Nanobody design against a Shinella RelE/ParE family toxin

The target is a RelE/ParE family toxin from a type II toxin-antitoxin system of Shinella, and the sequence used may be only one domain. The site spans its N-terminal strand and the two helices that follow, where a hydrophobic surface is bordered by acidic side chains.

Target sequence: MGAFRFTESAETDVDTVISYTMATWGDAQADAYIGGLFHILELISENPSLGRARSELAEGLHSFPYREHLIFYLIHDDAILVVRVLAAKQGLKSSFFKR

Starting nanobody: QVQLQESGGGLVQAGGSLRLSCAASGNIKNNHVMGWYRQAPGKERELVASIIYVAYTYYADSVKGRFTISRDNAKNTVYLQMNSLKPEDTAVYYCAAGRLSGGDSGGLPPENVDYWGQGTQVTVSS

A model of the two together, with the target as the first chain:
Amino acid sequence: MGAFRFTESAETDVDTVISYTMATWGDAQADAYIGGLFHILELISENPSLGRARSELAEGLHSFPYREHLIFYLIHDDAILVVRVLAAKQGLKSSFFKR
Amino acid sequence: QVQLQESGGGLVQAGGSLRLSCAASGNIKNNHVMGWYRQAPGKERELVASIIYVAYTYYADSVKGRFTISRDNAKNTVYLQMNSLKPEDTAVYYCAAGRLSGGDSGGLPPENVDYWGQGTQVTVSS
Repeated sequence: MGAFRFTESAETDVDTVISYTMATWGDAQADAYIGGLFHILELISENPSLGRARSELAEGLHSFPYREHLIFYLIHDDAILVVRVLAAKQGLKSSFFKR
Repeated sequence: QVQLQESGGGLVQAGGSLRLSCAASGNIKNNHVMGWYRQAPGKERELVASIIYVAYTYYADSVKGRFTISRDNAKNTVYLQMNSLKPEDTAVYYCAAGRLSGGDSGGLPPENVDYWGQGTQVTVSS
């Protein structure tokens, strides 16, 4: 069994996702969306190789798609460290993933 | 700053039920993990249950199937429904809130806790 932890930037991203989904789809669908997000994080933490390597963005970085978002994470010991949770349509820069 | 206020503790017969509430005041965020710890006399404080937002929950093995955590983000309140209570559940129950984490870490390890409530006594008589 694995664990998932968050950088400060990723915590902020999660708050943004919550606020956005509530404003866009209403409370009931936002509840389901957010619950699914954390379920996916649990699955990734149990098998971190499920994500795509994204070495072009940062060393050791992986990504995994979830609906309208991409989850970006590093693998540490028996856990994942979520670095960012970004909208799937957003342009990506290496600076987004600096520590 | 955030303050946590528990209520709902008391004395109950084994097999009975109680519902704890924890109202959060101040600047608590939707992405804060909230949860319940308990401490029996002479024992260390242990995580009982935690919840992220309103949808992702963790339970200690000793309470799975008997306890249910829930959260009303509009009221900034977390609840712990405790059913099929046993004398071993006797403890002071503490509401806690803190930084986001999850998986097998329990969701709210003590190092992530930023705010503690004052505690509410639950006593289960045989």

Residues are numbered sequentially along each chain, not by an antibody scheme. All structures and binding effects here are computed estimates and have not been confirmed by experiment.

In the starting design, which was the first running best, CDR1 lay against the target's first helix, CDR2 lay mainly along the second, and CDR3 reached the strand. Each variant was built on the running best and compared with it.

Y53A, in CDR2, came out behind in the prediction. The tyrosine had touched the target's Ile18, Met22, Asp31 and Ile34 and hydrogen-bonded to Asp31, whereas alanine reached only Asp31 and Ile34. The binder shifted, and its Asn30 and Asn31 lost their contacts as its His32 met the first helix instead. A methyl group was probably too small to span the helices.

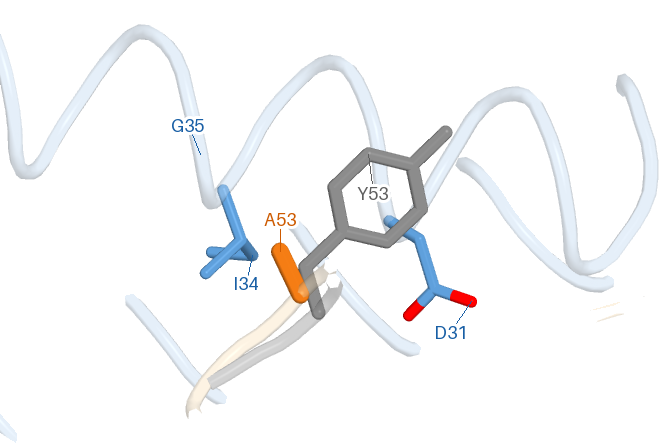
Y53A near target Asp31 and Ile34, with the old binder overlaid on the new pose, the old side chain gray, the new one orange and target residues blue. Each close-up shows one of several predicted models, with close polar atoms joined by dashes; the text counts only contacts that most of the models share.

Y56L/L100K/S101P was strongly disfavored by the calculation, and no reliable binding pose emerged. In CDR2, Tyr56 had lain against the target's Phe4, Phe38 and Glu42, hydrogen-bonding to the glutamate as leucine cannot. In CDR3, lysine brought charge where Leu100 had met the target's Phe6, Val14 and Phe38, and proline restricted the backbone. Any of these could have been responsible.

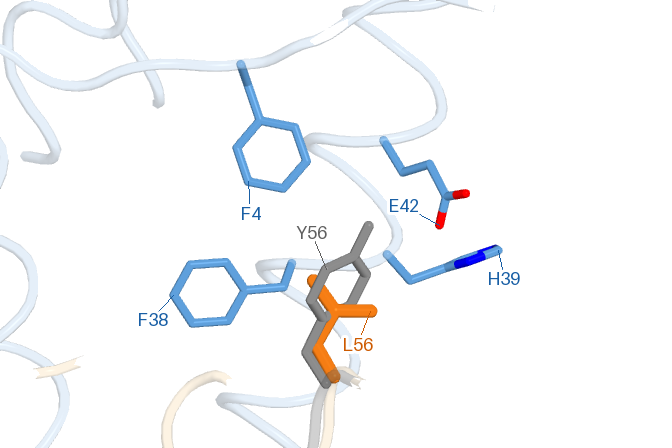
Y56L overlaid on the earlier pose, near target Phe4, Phe38 and Glu42.

Y56E/S101M/D104S also fell far behind in the prediction, with no dependable placement on the target. Glutamate at 56 replaced an aromatic ring and would have faced the like charge of the target's Glu42, a plausible liability, although the two CDR3 changes may have contributed.

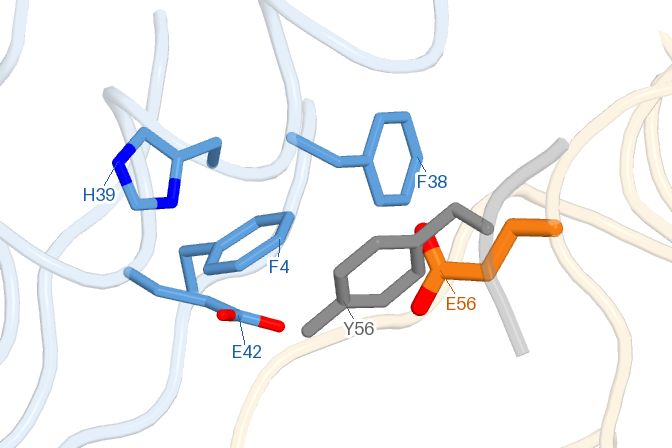
Y56E near target Phe4, Phe38 and Glu42.

D104S alone left the prediction about level and was not kept. Serine lost the aspartate's packing against the target's first residues, but preserved the main-chain hydrogen bond with Gly2 and added a bond to that residue's backbone. The acid thus seemed dispensable, pointing to Y56E or S101M as the trouble in the preceding variant.

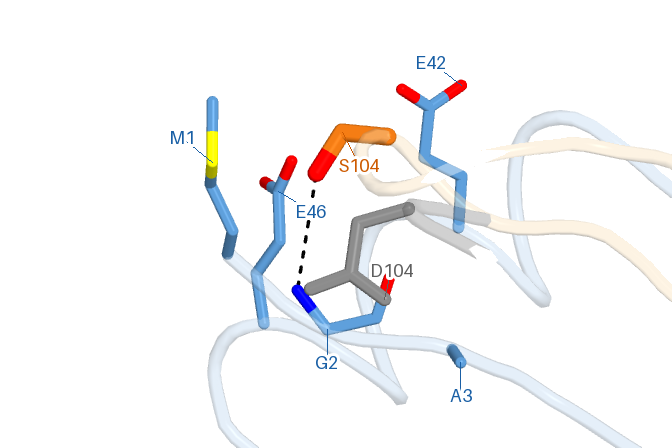
D104S near target Met1, Gly2 and Ala3.

N31Q/S101R was expected to be a weaker binder. Arginine formed a salt bridge with the target's Glu8, but glutamine in CDR1 lost the asparagine's contact with Asp15 and its hydrogen bond to the Glu11 backbone. The pose moved, and the binder's Gly102 and Asp104 lost their main-chain bonds to the target. The new charge pair apparently did not repay these losses.

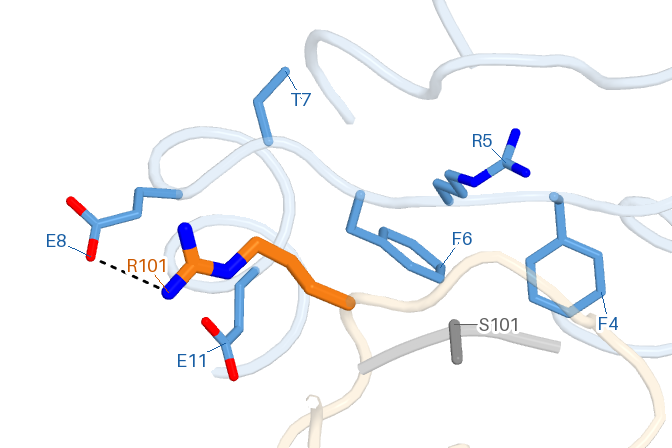
S101R near target Phe6, Glu8 and Glu11.

The calculation heavily disfavored Y56P/G102F and could not settle on a pose. Proline removed the ring and hydroxyl at 56, while phenylalanine added bulk where the binder's Gly102 had bonded, backbone to backbone, with the target's Phe4. Either could have upset the interface.

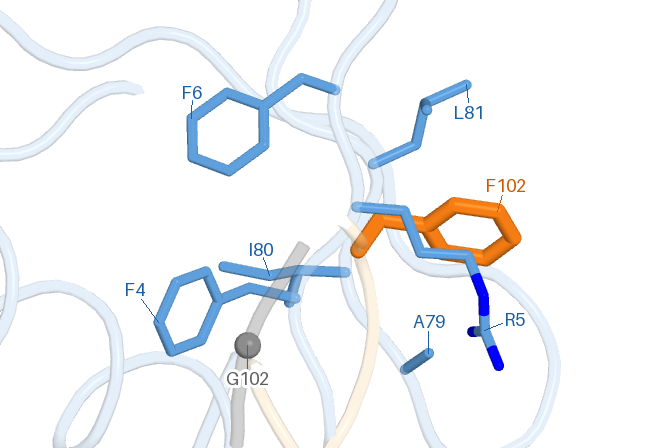
G102F overlaid on the earlier pose, near target Phe4, Arg5 and Phe6.

Y53M/V54R came out ahead in the prediction and became the running best. Methionine gave up the tyrosine's hydrogen bond and its reach to the target's Met22, but fitted against Ile18, Ala30, Asp31 and Ile34. Arg54 kept the valine's contact with the target's Asp31 and added a hydrogen bond through its own backbone. The binder's Ala55 also met that aspartate, while Tyr56 left the target's Phe4. A flexible hydrophobic side chain beside a basic one plausibly suited this partly acidic surface, though no salt bridge appeared and neither change was tested alone.

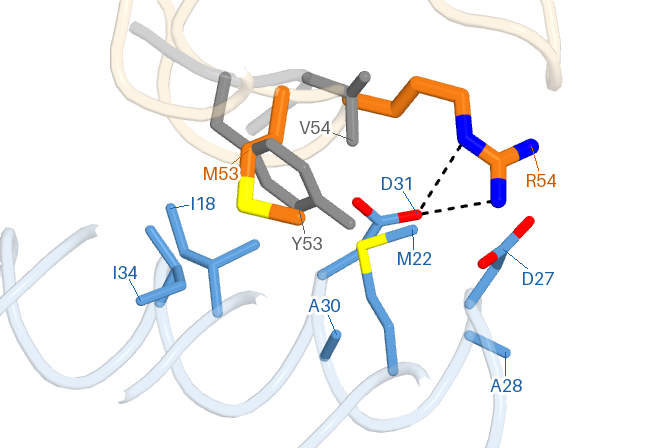
Y53M/V54R near target Ile18, Ala30, Asp31 and Ile34.

R99Y/G102F was expected to be a much weaker binder and yielded no trustworthy pose. Tyrosine removed the positive charge of CDR3's Arg99, which had rested against the target's Glu11. Both variants carrying Phe102 had now lost their pose, suggesting little room beside the strand, but each included another change.

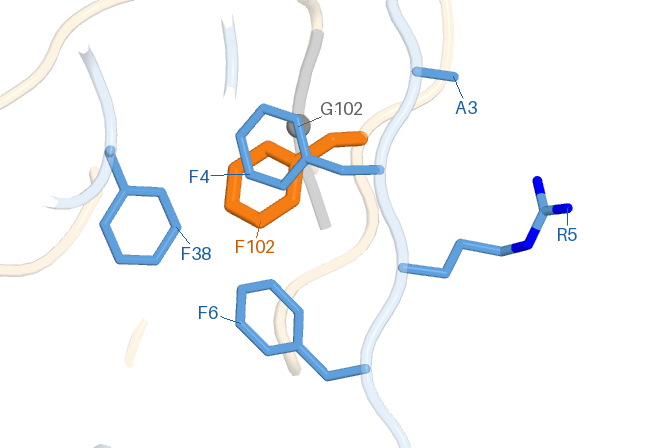
G102F overlaid on the earlier pose, near target Phe4, Phe6 and Phe38.

R99K/G102S was disfavored by the calculation. Lysine retained the charge but made no lasting target contact, and the backbone at 102 bonded to the target's Glu11 instead of Phe4. In CDR1, Asn30 and Asn31 lost their hold as His32 moved against the target's Ile18. Even these modest changes seemed to rearrange the loops.

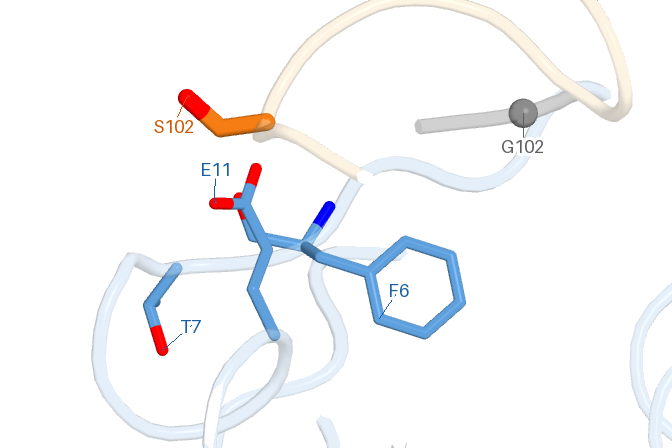
G102S near target Phe6, Thr7 and Glu11, with the old binder overlaid on the new pose.

On its own, R99E came out far behind in the prediction. Glutamate lost the arginine's contact with the target's Glu11 and found no stable partner. In CDR2, Ile52 gained contact with the target's Ile34 while Met53 lost Asp31. Repulsion from the acidic first helix is the likely explanation for the outcome.

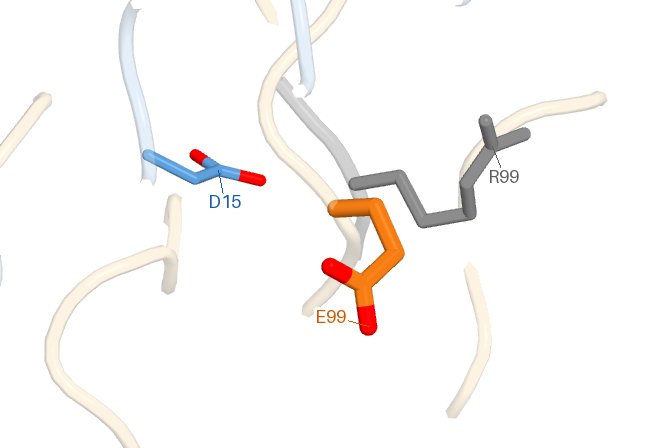
R99E near target Asp15, with the old binder overlaid on the new pose.

I52V/D104V/S105N was favored by the calculation and became the running best. Val52 kept the isoleucine's contact with the target's Phe38. Val104 gave up the bonds to the target's Gly2 and lay against Arg5. Where serine had only grazed the target's Ala3, Asn105 bonded to the Phe4 backbone through both main chain and side chain, replacing the link from the binder's Gly102. Elsewhere in the binder, Leu100 gained a backbone hydrogen bond to the target's Glu11, Ser101 met Glu8, and Tyr56 regained Phe4. This new arrangement of CDR3 may explain the gain, which cannot be assigned to one change.

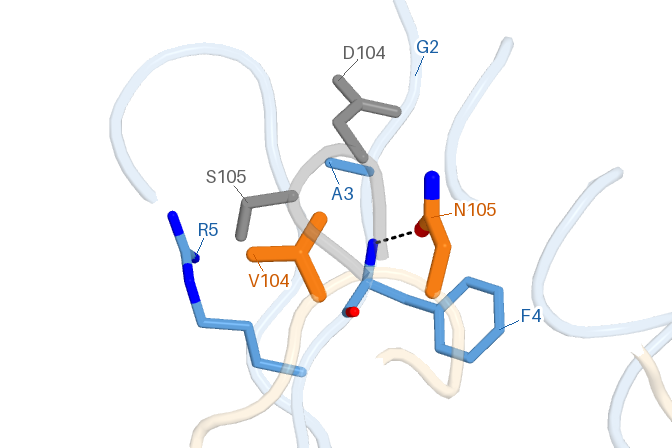
D104V/S105N near target Ala3, Phe4 and Arg5, with the old binder overlaid on the new pose.

With G103A, the design was expected to be a stronger binder, and this became the running best. Like the glycine, alanine scarcely brushed the target's strand. However, the binder's Arg99 now formed salt bridges with the target's Glu8 and Glu11, while Tyr56 lost Phe4 and Gly102 lost a main-chain bond with the target's Phe6. Alanine has less backbone freedom than glycine and may have steadied a loop shape that presented the arginine well.

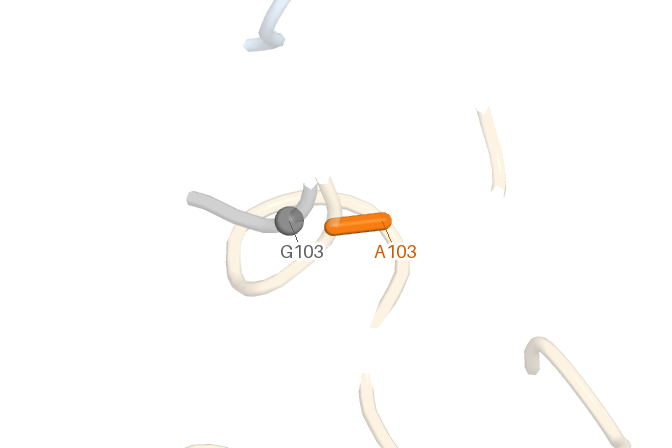
G103A, with no target residue close enough to be drawn.

N30K/N105Q came out behind in the prediction. Lys30 extended the asparagine's contact with the target's Ile18 to Met22. Gln105 kept the main-chain pairing with the target's Phe4 but lost the side-chain hydrogen bond and the contact with Ala3. The binder's Tyr56 regained Phe4, and Ala55 left the target's Ile34. Glutamine may have been too long for the strand edge, though the lysine could share the blame.

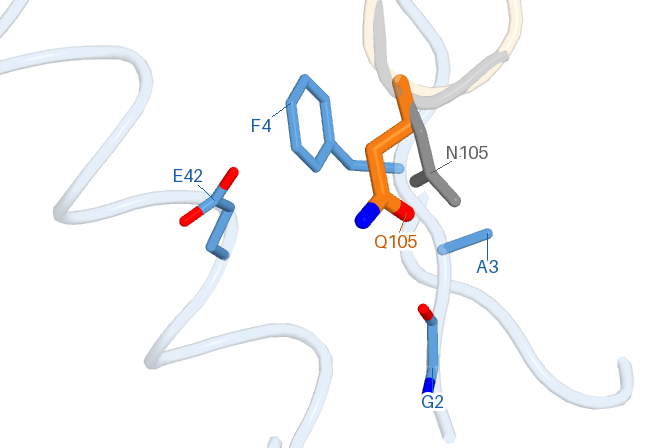
N105Q near target Gly2, Ala3 and Phe4.

V52W was strongly disfavored by the calculation. Tryptophan added the target's Val14 and Ile18 to the valine's partners, Ile34 and Phe38. Yet the binder's Met53 lost contact with the target's Ala30 and Asp31, and the binder's Asn31 lost its bond to the Glu11 backbone. The large ring probably wedged its neighbors away from the helices.

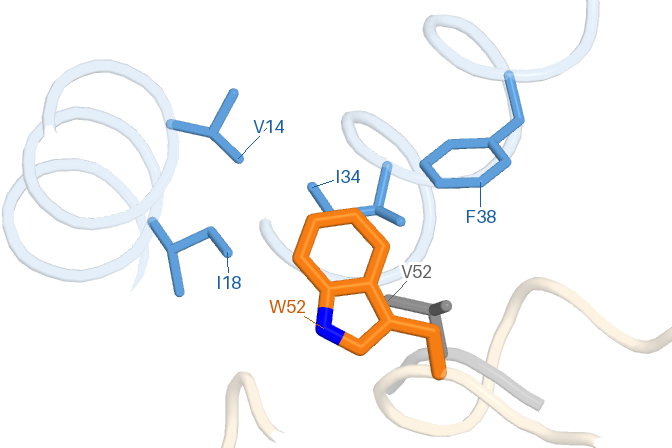
V52W among target Val14, Ile18, Ile34 and Phe38.

Although chemically conservative, R54K/S101T was expected to be a far weaker binder. Lysine reproduced the arginine's contacts with the target's Asp31. Threonine still touched the target's Glu8 and Glu11 but lost the hydrogen bonds that serine's backbone and hydroxyl had made to Glu11. Its branched side chain may have spoiled that geometry, although a cost from lysine cannot be excluded.

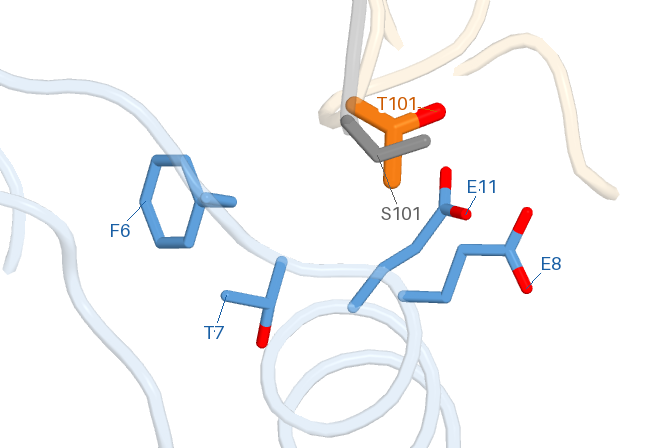
S101T near target Glu8 and Glu11.

The prediction put A55Y/S101Q/V104Q well behind. Tyr55 kept contact with the target's Asp31 but traded Ile34 for Ala32. Gln101 retained the backbone bond to the target's Glu11 and lost the side-chain bond. Gln104 gained contact with the target's Ala3 and a hydrogen bond to Arg5, which apparently could not offset the losses.

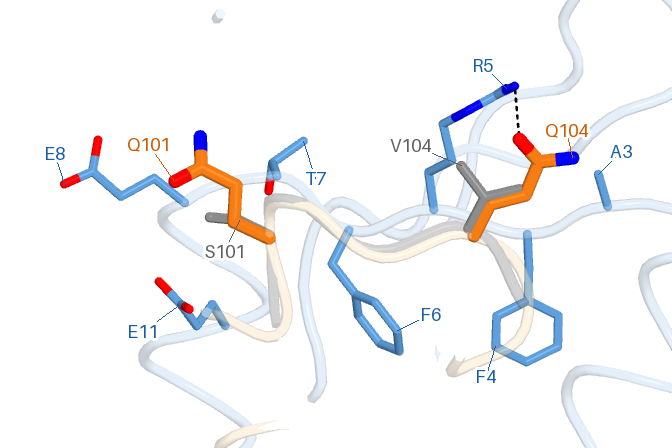
S101Q/V104Q near target Ala3, Arg5, Glu8 and Glu11.

The best design overall carried I52V/Y53M/V54R/G103A/D104V/S105N. It came out far ahead of the start in the prediction, with a confidently modelled interface.

Final nanobody: QVQLQESGGGLVQAGGSLRLSCAASGNIKNNHVMGWYRQAPGKERELVASIVMRAYTYYADSVKGRFTISRDNAKNTVYLQMNSLKPEDTAVYYCAAGRLSGAVNGGLPPENVDYWGQGTQVTVSS

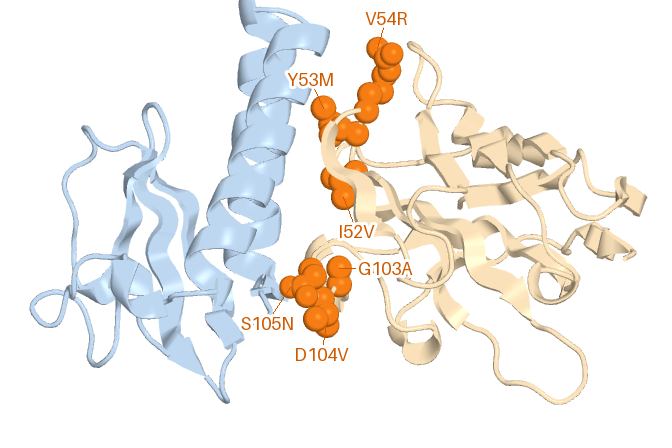
The final complex, with the target pale blue, the binder pale orange and side chains that differ from the start as orange spheres.

For this target, the predictions favored moderately sized hydrophobic side chains across the helices: the binder's Val52, Met53 and Leu100 together covered the target's Phe6, Val14, Ile18, Ile34 and Phe38. In CDR2, Arg54 and Ala55 rested on the target's Asp31, and Tyr56 offered a ring to Phe38 and a hydroxyl to Glu42. On the acidic first helix, the favored arrangement had the binder's Arg99 pairing with Glu8 and Glu11, and its small polar Ser101 and Asn31 hydrogen-bonding to Glu11. Along the strand, it had Asn105 bonded to the target's Phe4 backbone, with Ala103 probably shaping the loop.

The predictions argued most directly against tryptophan at binder position 52, alanine at 53 and an acid at 99. Replacing the binder's Tyr56, Ser101 or Gly102 was also disfavored, though only ever alongside other changes. Added contacts tended not to be rewarded when they came at the expense of the neighboring fit.